Edits to an antibody Fv designed against ribosomal protein eL20

A glutamate on a helix, approached by both antibody chains, is the most distinctive residue of this site on large ribosomal subunit protein eL20 from Methanopyrus kandleri. Every structure and outcome described here is computed, and none comes from measurement.

Target sequence: MSEVKVFEVRGTFRMGDEPRQPFTRQVPATSEEEALEKVYSDLGSEHGVSRMEIQIEEIREIDPSKVEDPILRRLLGVEE

Starting Fv: VH: QVQLVESGGGVVQPGRSLRLSCAASGFTFSDYRMHWVRQAPGKGLEWVAVIYRGVDLTYSVDSVKGRFTISRDNSKNTLFLQMNSLRAEDTAVYYCAKFESRSSSSYYFDVWGQGTTVTVSS VL: QSVLTQPPSVSAAPGQKVTISCSGSSSNIGRNAVSWYQQLPGTAPKLLIYDDNKRPSGIPDRFSGSKSGTSTTLGITGLQTGDEADYYCGTREGGRFSVVFGGGTKLTVL

Predicted complex (target, then binder):
Amino acid sequence: MSEVKVFEVRGTFRMGDEPRQPFTRQVPATSEEEALEKVYSDLGSEHGVSRMEIQIEEIREIDPSKVEDPILRRLLGVEE
Amino acid sequence: QVQLVESGGGVVQPGRSLRLSCAASGFTFSDYRMHWVRQAPGKGLEWVAVIYRGVDLTYSVDSVKGRFTISRDNSKNTLFLQMNSLRAEDTAVYYCAKFESRSSSSYYFDVWGQGTTVTVSS
Amino acid sequence: QSVLTQPPSVSAAPGQKVTISCSGSSSNIGRNAVSWYQQLPGTAPKLLIYDDNKRPSGIPDRFSGSKSGTSTTLGITGLQTGDEADYYCGTREGGRFSVVFGGGTKLTVL
Repeated sequence: MSEVKVFEVRGTFRMGDEPRQPFTRQVPATSEEEALEKVYSDLGSEHGVSRMEIQIEEIREIDPSKVEDPILRRLLGVEE
Repeated sequence: QVQLVESGGGVVQPGRSLRLSCAASGFTFSDYRMHWVRQAPGKGLEWVAVIYRGVDLTYSVDSVKGRFTISRDNSKNTLFLQMNSLRAEDTAVYYCAKFESRSSSSYYFDVWGQGTTVTVSS
Repeated sequence: QSVLTQPPSVSAAPGQKVTISCSGSSSNIGRNAVSWYQQLPGTAPKLLIYDDNKRPSGIPDRFSGSKSGTSTTLGITGLQTGDEADYYCGTREGGRFSVVFGGGTKLTVL
């Protein structure tokens, strides 16, 4: 069974004529490929941007203790 | 046994195009990221491009952006490198390499092909 | 010029030990695991060490790897003439999608 990890994804996106907006997302996933698909889907749902308007710059697995989202922290069992 | 075999190299003039192929066998090709790495005559290794398991997730070194396109056909277990607007500095042996990882910080090539030679000269 | 720095050459006699250094930065060697590759004359590179210090099946234990901070070292003991080759370190740059290599070290067995 693949273990669920947390990935931090960084990049930029553009909405129409606006300057590119930076983003950083932390998502639970079993692979970088799954994490990237979640980020594309989340940004599309939240901002109405297509994959062509999103540029992924970095992705890395992070230590669960460094997760910032309080709900995700609780789900990972890192609350204290 | 895992095997990668490159083809499509040759001698071409600057400005022309070549398409390299890499035939894969002995593993589930669609499960793995694949890379191209090149080596100019008498020089070291230079990473060129990667394609993730999804065919629309690709990245390349800046010196080839806009000119080279990595792609794959998972139904045929084949990796491709389309090289357009070739320049003399693209002269190299091109290797197909299989990515492997044991953790997220792990990034290594466990199997390499024999290479195919591209020579760009006038 | 390569992102990772290796000496251009090293040499030692058969039976002796040699080390090959590879220096990088906190964004590459300091964050990501290192691999080492052997390239015998006229051949493709071959994986020698992965994940800093692990050997794939078939690589004898006289090859070893170690890492301290932003530097890594390939060690070879019991040198044989068949070890004459170019040796490359490689690692991921940050969380980017690229791999960076050292410039290579030519090992001569005298």

Heavy- and light-chain residues carry the prefixes H: and L:, target residues carry none, and numbering runs sequentially along each chain. The site combines helical Glu32, Glu33, Leu36, Glu37 and Tyr40 with the strand from Ile56 to Glu61. Initially, H:Arg33, H:Tyr52 and L:Arg92 converge on Glu32, while L:Phe97 lies against the strand. Each trial is built on and compared with the reference, the best design so far.

Trial 1 combines H:p.Tyr52His + H:p.Arg53Lys + H:p.Ser104Tyr. All told, the variant is predicted to bind far more weakly. In the reference, H:Tyr52 hydrogen-bonds to Glu32 and rests against Glu33 and Leu36, H:Arg53 forms a salt bridge with Glu33, and H:Ser104 grazes Glu32 and Glu61. The variant cannot be placed reliably on the target, and no single edit can be blamed.

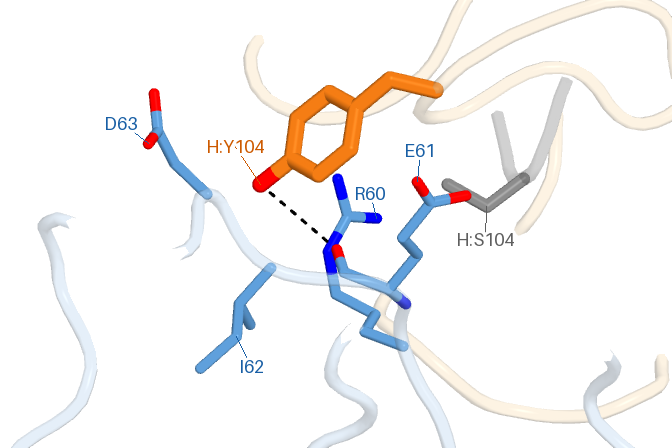
H:p.Ser104Tyr is shown with the old side chain in gray, the new one in orange, and target Arg60, Glu61, Ile62 and Asp63 in blue. These views use one predicted model apiece and draw its polar contacts as dashes; the text counts only contacts that most of the models share.

Trial 2, H:p.Val55Ile, is flagged as probably indistinguishable from the reference in predicted binding. The valine has no steady target contact, whereas the longer isoleucine reaches Leu36 and Glu37. The added contact brings no evident benefit, and valine stays.

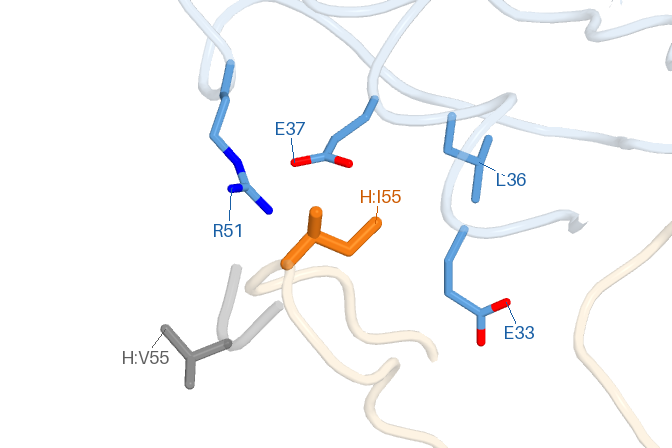
H:p.Val55Ile is shown near Glu33, Leu36, Glu37 and Arg51, with the old binder laid onto the new pose.

With L:p.Phe97Asn present in trial 3, the binder's hold is expected to loosen greatly. The phenylalanine ring covers Ile56, Glu57 and Ile59, and with asparagine no dependable binding pose emerges. A small polar amide probably cannot replace a ring against these isoleucines.

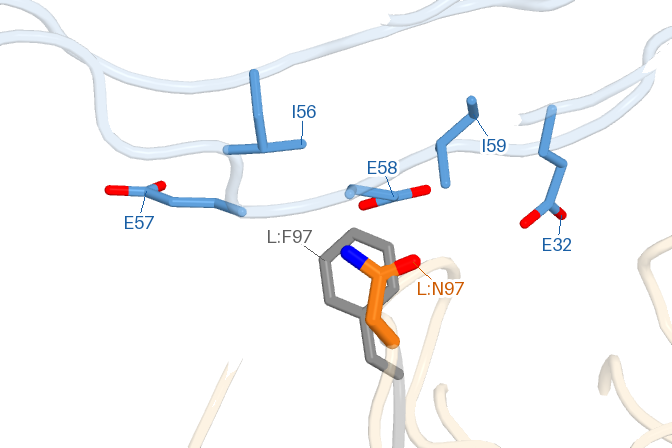
L:p.Phe97Asn is shown with Glu32 and Ile56 through Ile59.

Trial 4 introduces H:p.Leu57Phe + L:p.Ala33Asp + L:p.Gly95Ser. According to the prediction, this variant binds far better, and it becomes the reference. H:Leu57 only brushes Leu36 and Tyr40, whereas phenylalanine settles against both and against Ile56. L:Ser95 keeps the glycine's backbone hydrogen bond with Ile59 and adds contact with Glu58 and Arg60. Neither L:Ala33 nor L:Asp33 steadily touches the target. Fuller coverage of the hydrophobic patch and the strand plausibly explains the gain, but the edits' shares cannot be separated here.

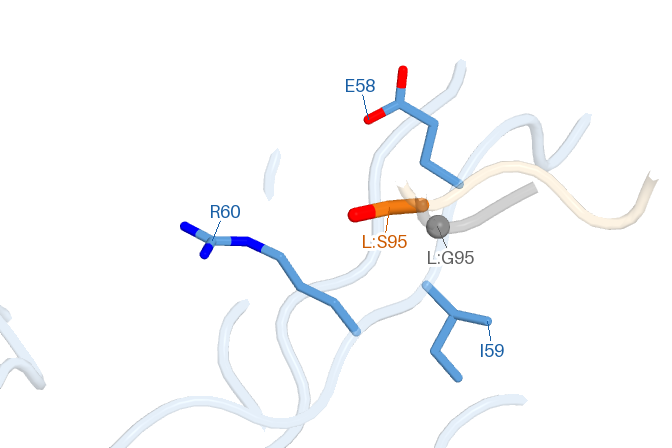
L:p.Gly95Ser is shown beside Glu58, Ile59 and Arg60.

Trial 5 makes H:p.Ser101Gly. Overall, the variant is computed to bind more strongly, and the edit is carried forward. Neither residue at this position in the third heavy-chain binding loop has a steady target contact. Elsewhere, H:Val55 gains contact with Leu36 and H:Tyr107 hydrogen-bonds to Glu32, so the effect may be indirect, perhaps through glycine's backbone freedom.

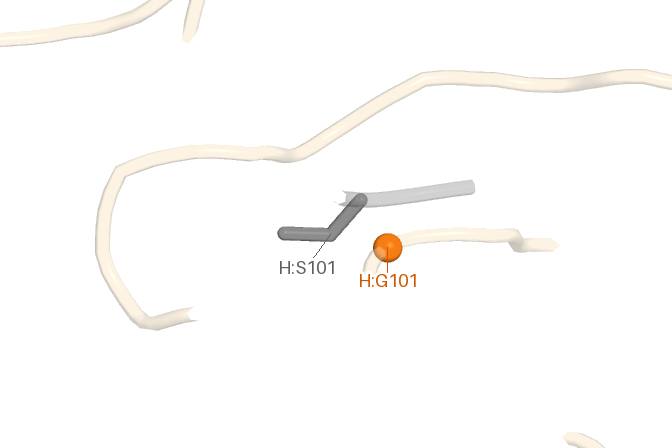
H:p.Ser101Gly is shown with no target residue close enough to draw.

In trial 6, H:p.Tyr59Arg registers as probably no different from the reference in modelled affinity. Tyrosine lies against Glu57 and hydrogen-bonds to it, while arginine bonds to the backbone of Ile56 instead. The new positive charge finds no salt bridge despite the acidic surroundings, and the edit is dropped.

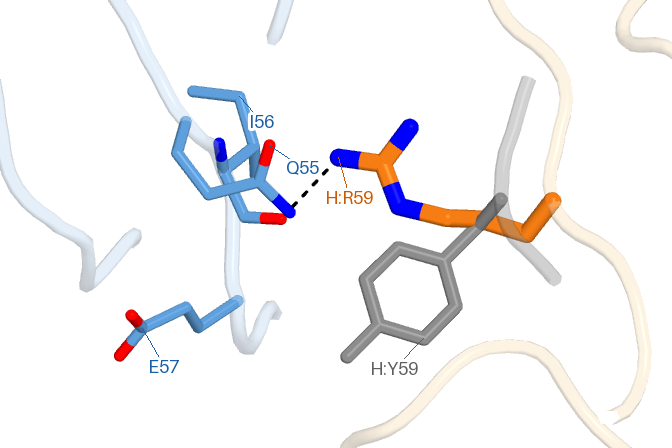
H:p.Tyr59Arg is shown with Gln55, Ile56 and Glu57.

Once L:p.Arg92Trp is present, in trial 7, the predicted hold loosens sharply. Arginine forms a salt bridge with Glu32 and a hydrogen bond to the backbone of Ile59. Tryptophan instead meets Glu58 and the backbone of Glu57, and the binder adopts a different pose. A bulky neutral ring seems unable to link helix and strand as arginine does.

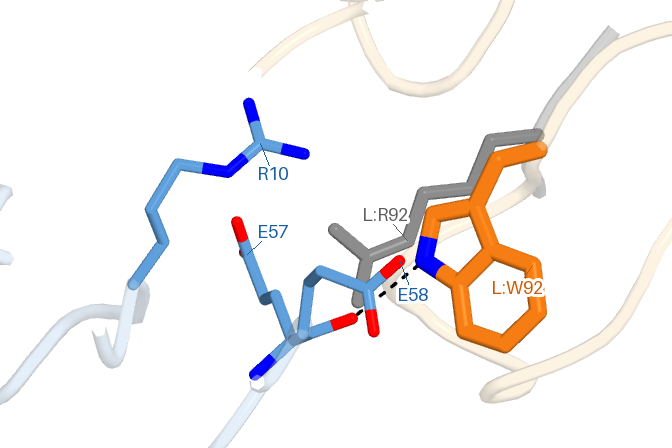
L:p.Arg92Trp is shown near target Arg10, Glu57 and Glu58, with the old binder laid onto the new pose.

For L:p.Phe97His, trial 8, the prediction is much worse binding than the reference. Phenylalanine by now spans Leu36 and Ile56 through Ile59, while histidine offers only a hydrogen bond to the backbone of Ile56. The bond from H:Tyr52 to Glu32 also disappears. A smaller, more polar ring apparently does not suit this hydrophobic surface.

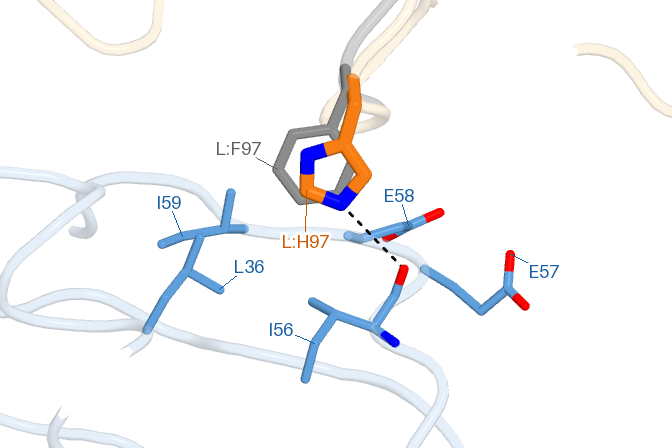
L:p.Phe97His is shown with Leu36 and Ile56 through Ile59.

Trial 9 tests H:p.Phe99Ser. On balance, the variant is predicted to bind slightly more strongly, and it becomes the reference. Neither side chain engages the target steadily. H:Val55 gains Tyr40 as H:Phe57 loses it, H:Ser104 replaces H:Tyr107 in bonding to Glu32, and H:Arg102 gains a backbone hydrogen bond with Lys5 while L:Arg92 loses its bond to Ile59. These exchanges do not clearly explain the small gain.

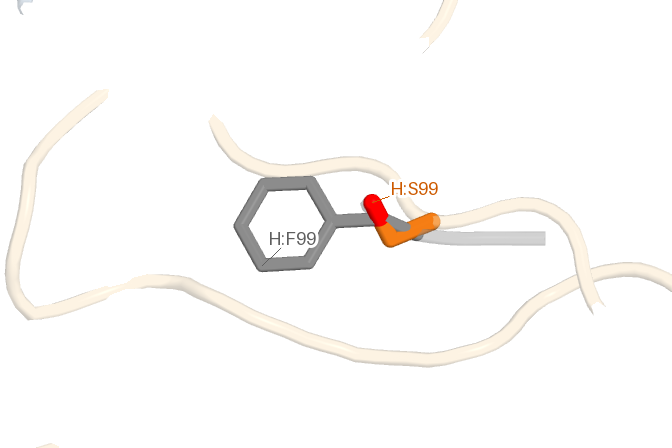
H:p.Phe99Ser is shown with no target residue within drawing range.

Trial 10, H:p.Ser103Asp, comes out as probably level with the reference in predicted binding. Serine skims Lys5 and Glu61, and aspartate makes a backbone hydrogen bond with Lys5. However, H:Arg102 loses its own bond to Lys5, and H:Arg33 its salt bridge with Glu32. Gains and losses may cancel, and serine stays.

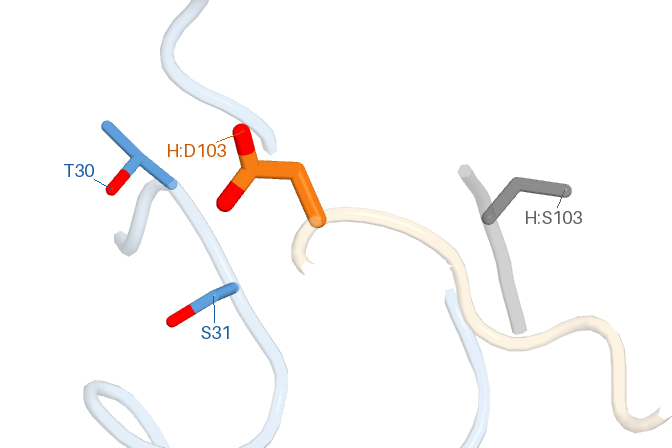
H:p.Ser103Asp is shown near target Thr30 and Ser31, with the old binder laid onto the new pose.

With H:p.Val55Trp + H:p.Ser103His + L:p.Phe97Met in place in trial 11, the hold is expected to weaken greatly. H:Val55 touches Glu33, Leu36, Glu37 and Tyr40, but tryptophan retains only Glu37. H:His103 remains as peripheral as the serine, and L:Met97 keeps only Ile56 from the ring's broad footprint. Poorer packing on both helix and strand is a likely cause, though no edit is isolated.

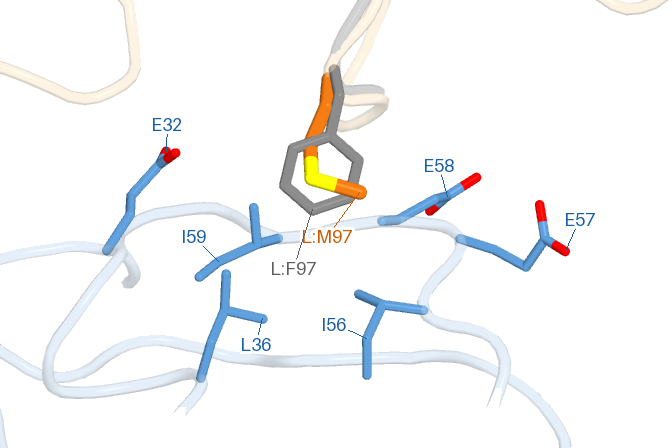
L:p.Phe97Met is shown with Glu32, Leu36 and Ile56 through Ile59.

Trial 12, H:p.Gly101Ser, reverses the edit of trial 5. According to the prediction, it binds no differently from the reference, so glycine remains. Again neither residue holds a target contact, although H:Arg102 loses its bond with Lys5. The earlier advantage of glycine may depend on its surroundings, which now include H:Ser99.

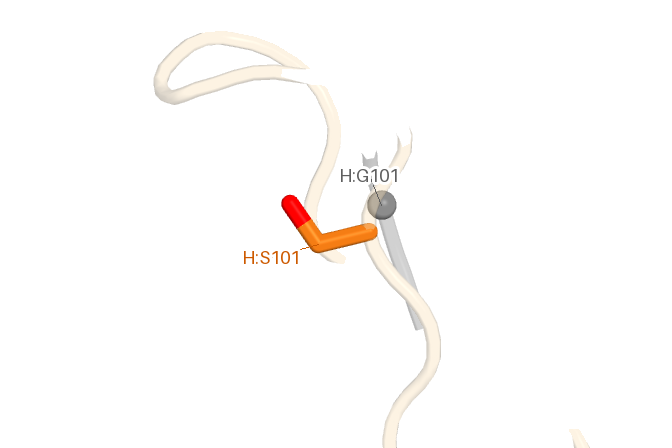
H:p.Gly101Ser is shown with no target residue near enough to appear.

Trial 13 combines H:p.Gly54Asn + L:p.Asp33Gly + L:p.Asp52Asn. All told, modelled binding is slightly weaker. H:Asn54 adds a hydrogen bond to Glu37 where glycine has no steady contact, and both light-chain positions stay out of the interface. Meanwhile, H:Arg33 loses its salt bridge with Glu32, H:Val55 leaves Glu33 and Leu36, and H:Asp56 approaches the like-charged Glu37. These shifts may outweigh the new bond, and the set is dropped.

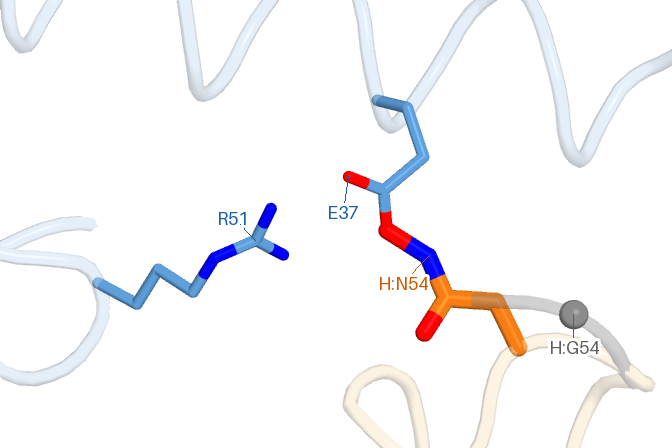
H:p.Gly54Asn is shown with Glu37 and Arg51.

Trial 14, L:p.Arg92Lys, is flagged by the prediction as probably looser than the reference. Lysine preserves the salt bridge with Glu32, so charge alone does not account for the difference. Elsewhere, L:Phe97 loses Leu36 and H:Ser104 loses its hydrogen bond to Glu32. Arginine's longer reach and flat guanidinium group may hold this region in a better arrangement.

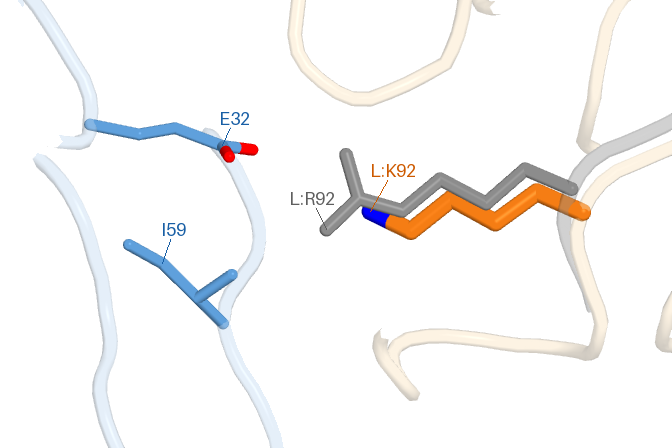
L:p.Arg92Lys is shown with Glu32 and Ile59.

Given L:p.Ser95Ala in trial 15, the binder's grip is expected to stay about the same, and serine is retained. Alanine keeps the contacts with Glu58 and Arg60 and the backbone hydrogen bond with Ile59. The serine hydroxyl therefore appears dispensable.

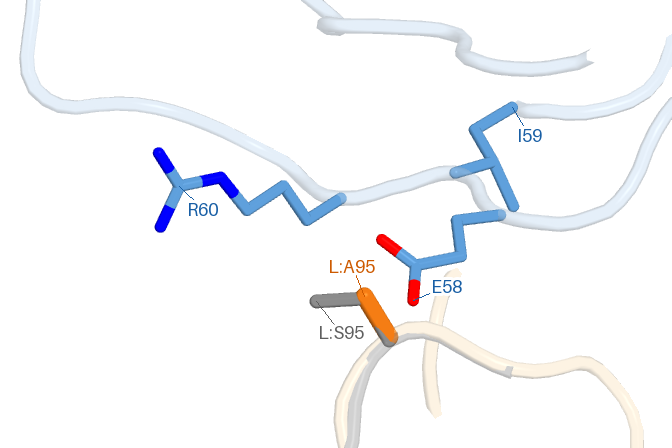
L:p.Ser95Ala is shown beside Glu58, Ile59 and Arg60.

Trial 16 makes H:p.Arg33Lys, and the prediction has it binding far worse than the reference. Arginine bridges both Glu32 and Glu33, whereas lysine pairs only with Glu32, and H:Val55 also loses Leu36 and Tyr40. The broad guanidinium group probably spans the adjacent carboxylates in a way that a single amine cannot.

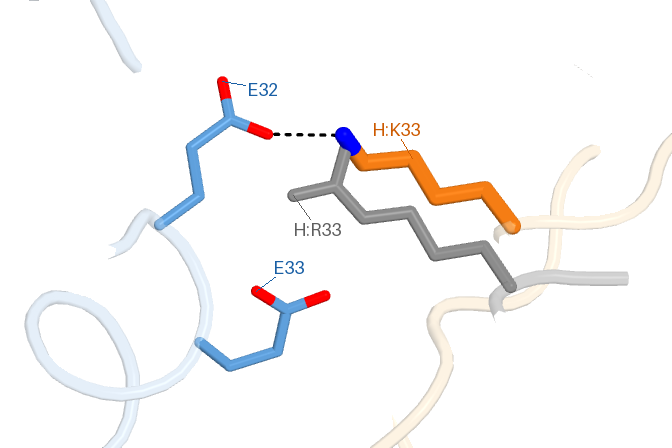
H:p.Arg33Lys is shown with Glu32 and Glu33.

The best design overall is that of trial 9, carrying H:p.Leu57Phe + H:p.Phe99Ser + H:p.Ser101Gly + L:p.Ala33Asp + L:p.Gly95Ser. It is predicted to bind far better than the starting Fv, and its interface is modelled with confidence.

Final Fv: VH: QVQLVESGGGVVQPGRSLRLSCAASGFTFSDYRMHWVRQAPGKGLEWVAVIYRGVDFTYSVDSVKGRFTISRDNSKNTLFLQMNSLRAEDTAVYYCAKSEGRSSSSYYFDVWGQGTTVTVSS VL: QSVLTQPPSVSAAPGQKVTISCSGSSSNIGRNDVSWYQQLPGTAPKLLIYDDNKRPSGIPDRFSGSKSGTSTTLGITGLQTGDEADYYCGTREGSRFSVVFGGGTKLTVL

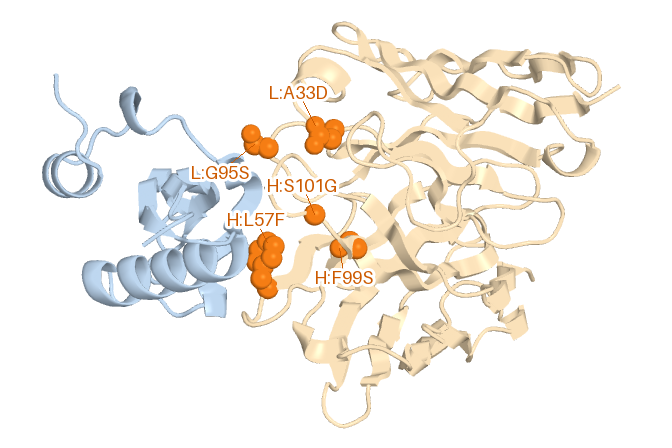
The whole final complex is shown with the target in pale blue, the binder in pale orange, and side chains that differ from the start as orange spheres.

Against this target, the predictions favor arginines facing the acidic helix and aromatic rings over the neighboring hydrophobic patch. H:Arg33 serves Glu32 and Glu33, and L:Arg92 serves Glu32. H:Tyr52 and H:Arg53 join this cluster, although neither is tested alone. L:Phe97 covers Leu36 and Ile56 through Ile59, with H:Phe57 beside it as part of a favorable set of edits. A modest aliphatic residue such as H:Val55 suits the helix face, and a small one, L:Ser95 or alanine, suits the backbone pairing with Ile59. Small residues just off the interface, H:Ser99 and H:Gly101, may help indirectly.

The predictions argue against lysine in place of H:Arg33 or L:Arg92, tryptophan in place of L:Arg92, and smaller polar replacements for L:Phe97. Extra contacts at the rim bring little predicted benefit, so the favored designs keep the arginine salt bridges and the aromatic packing intact.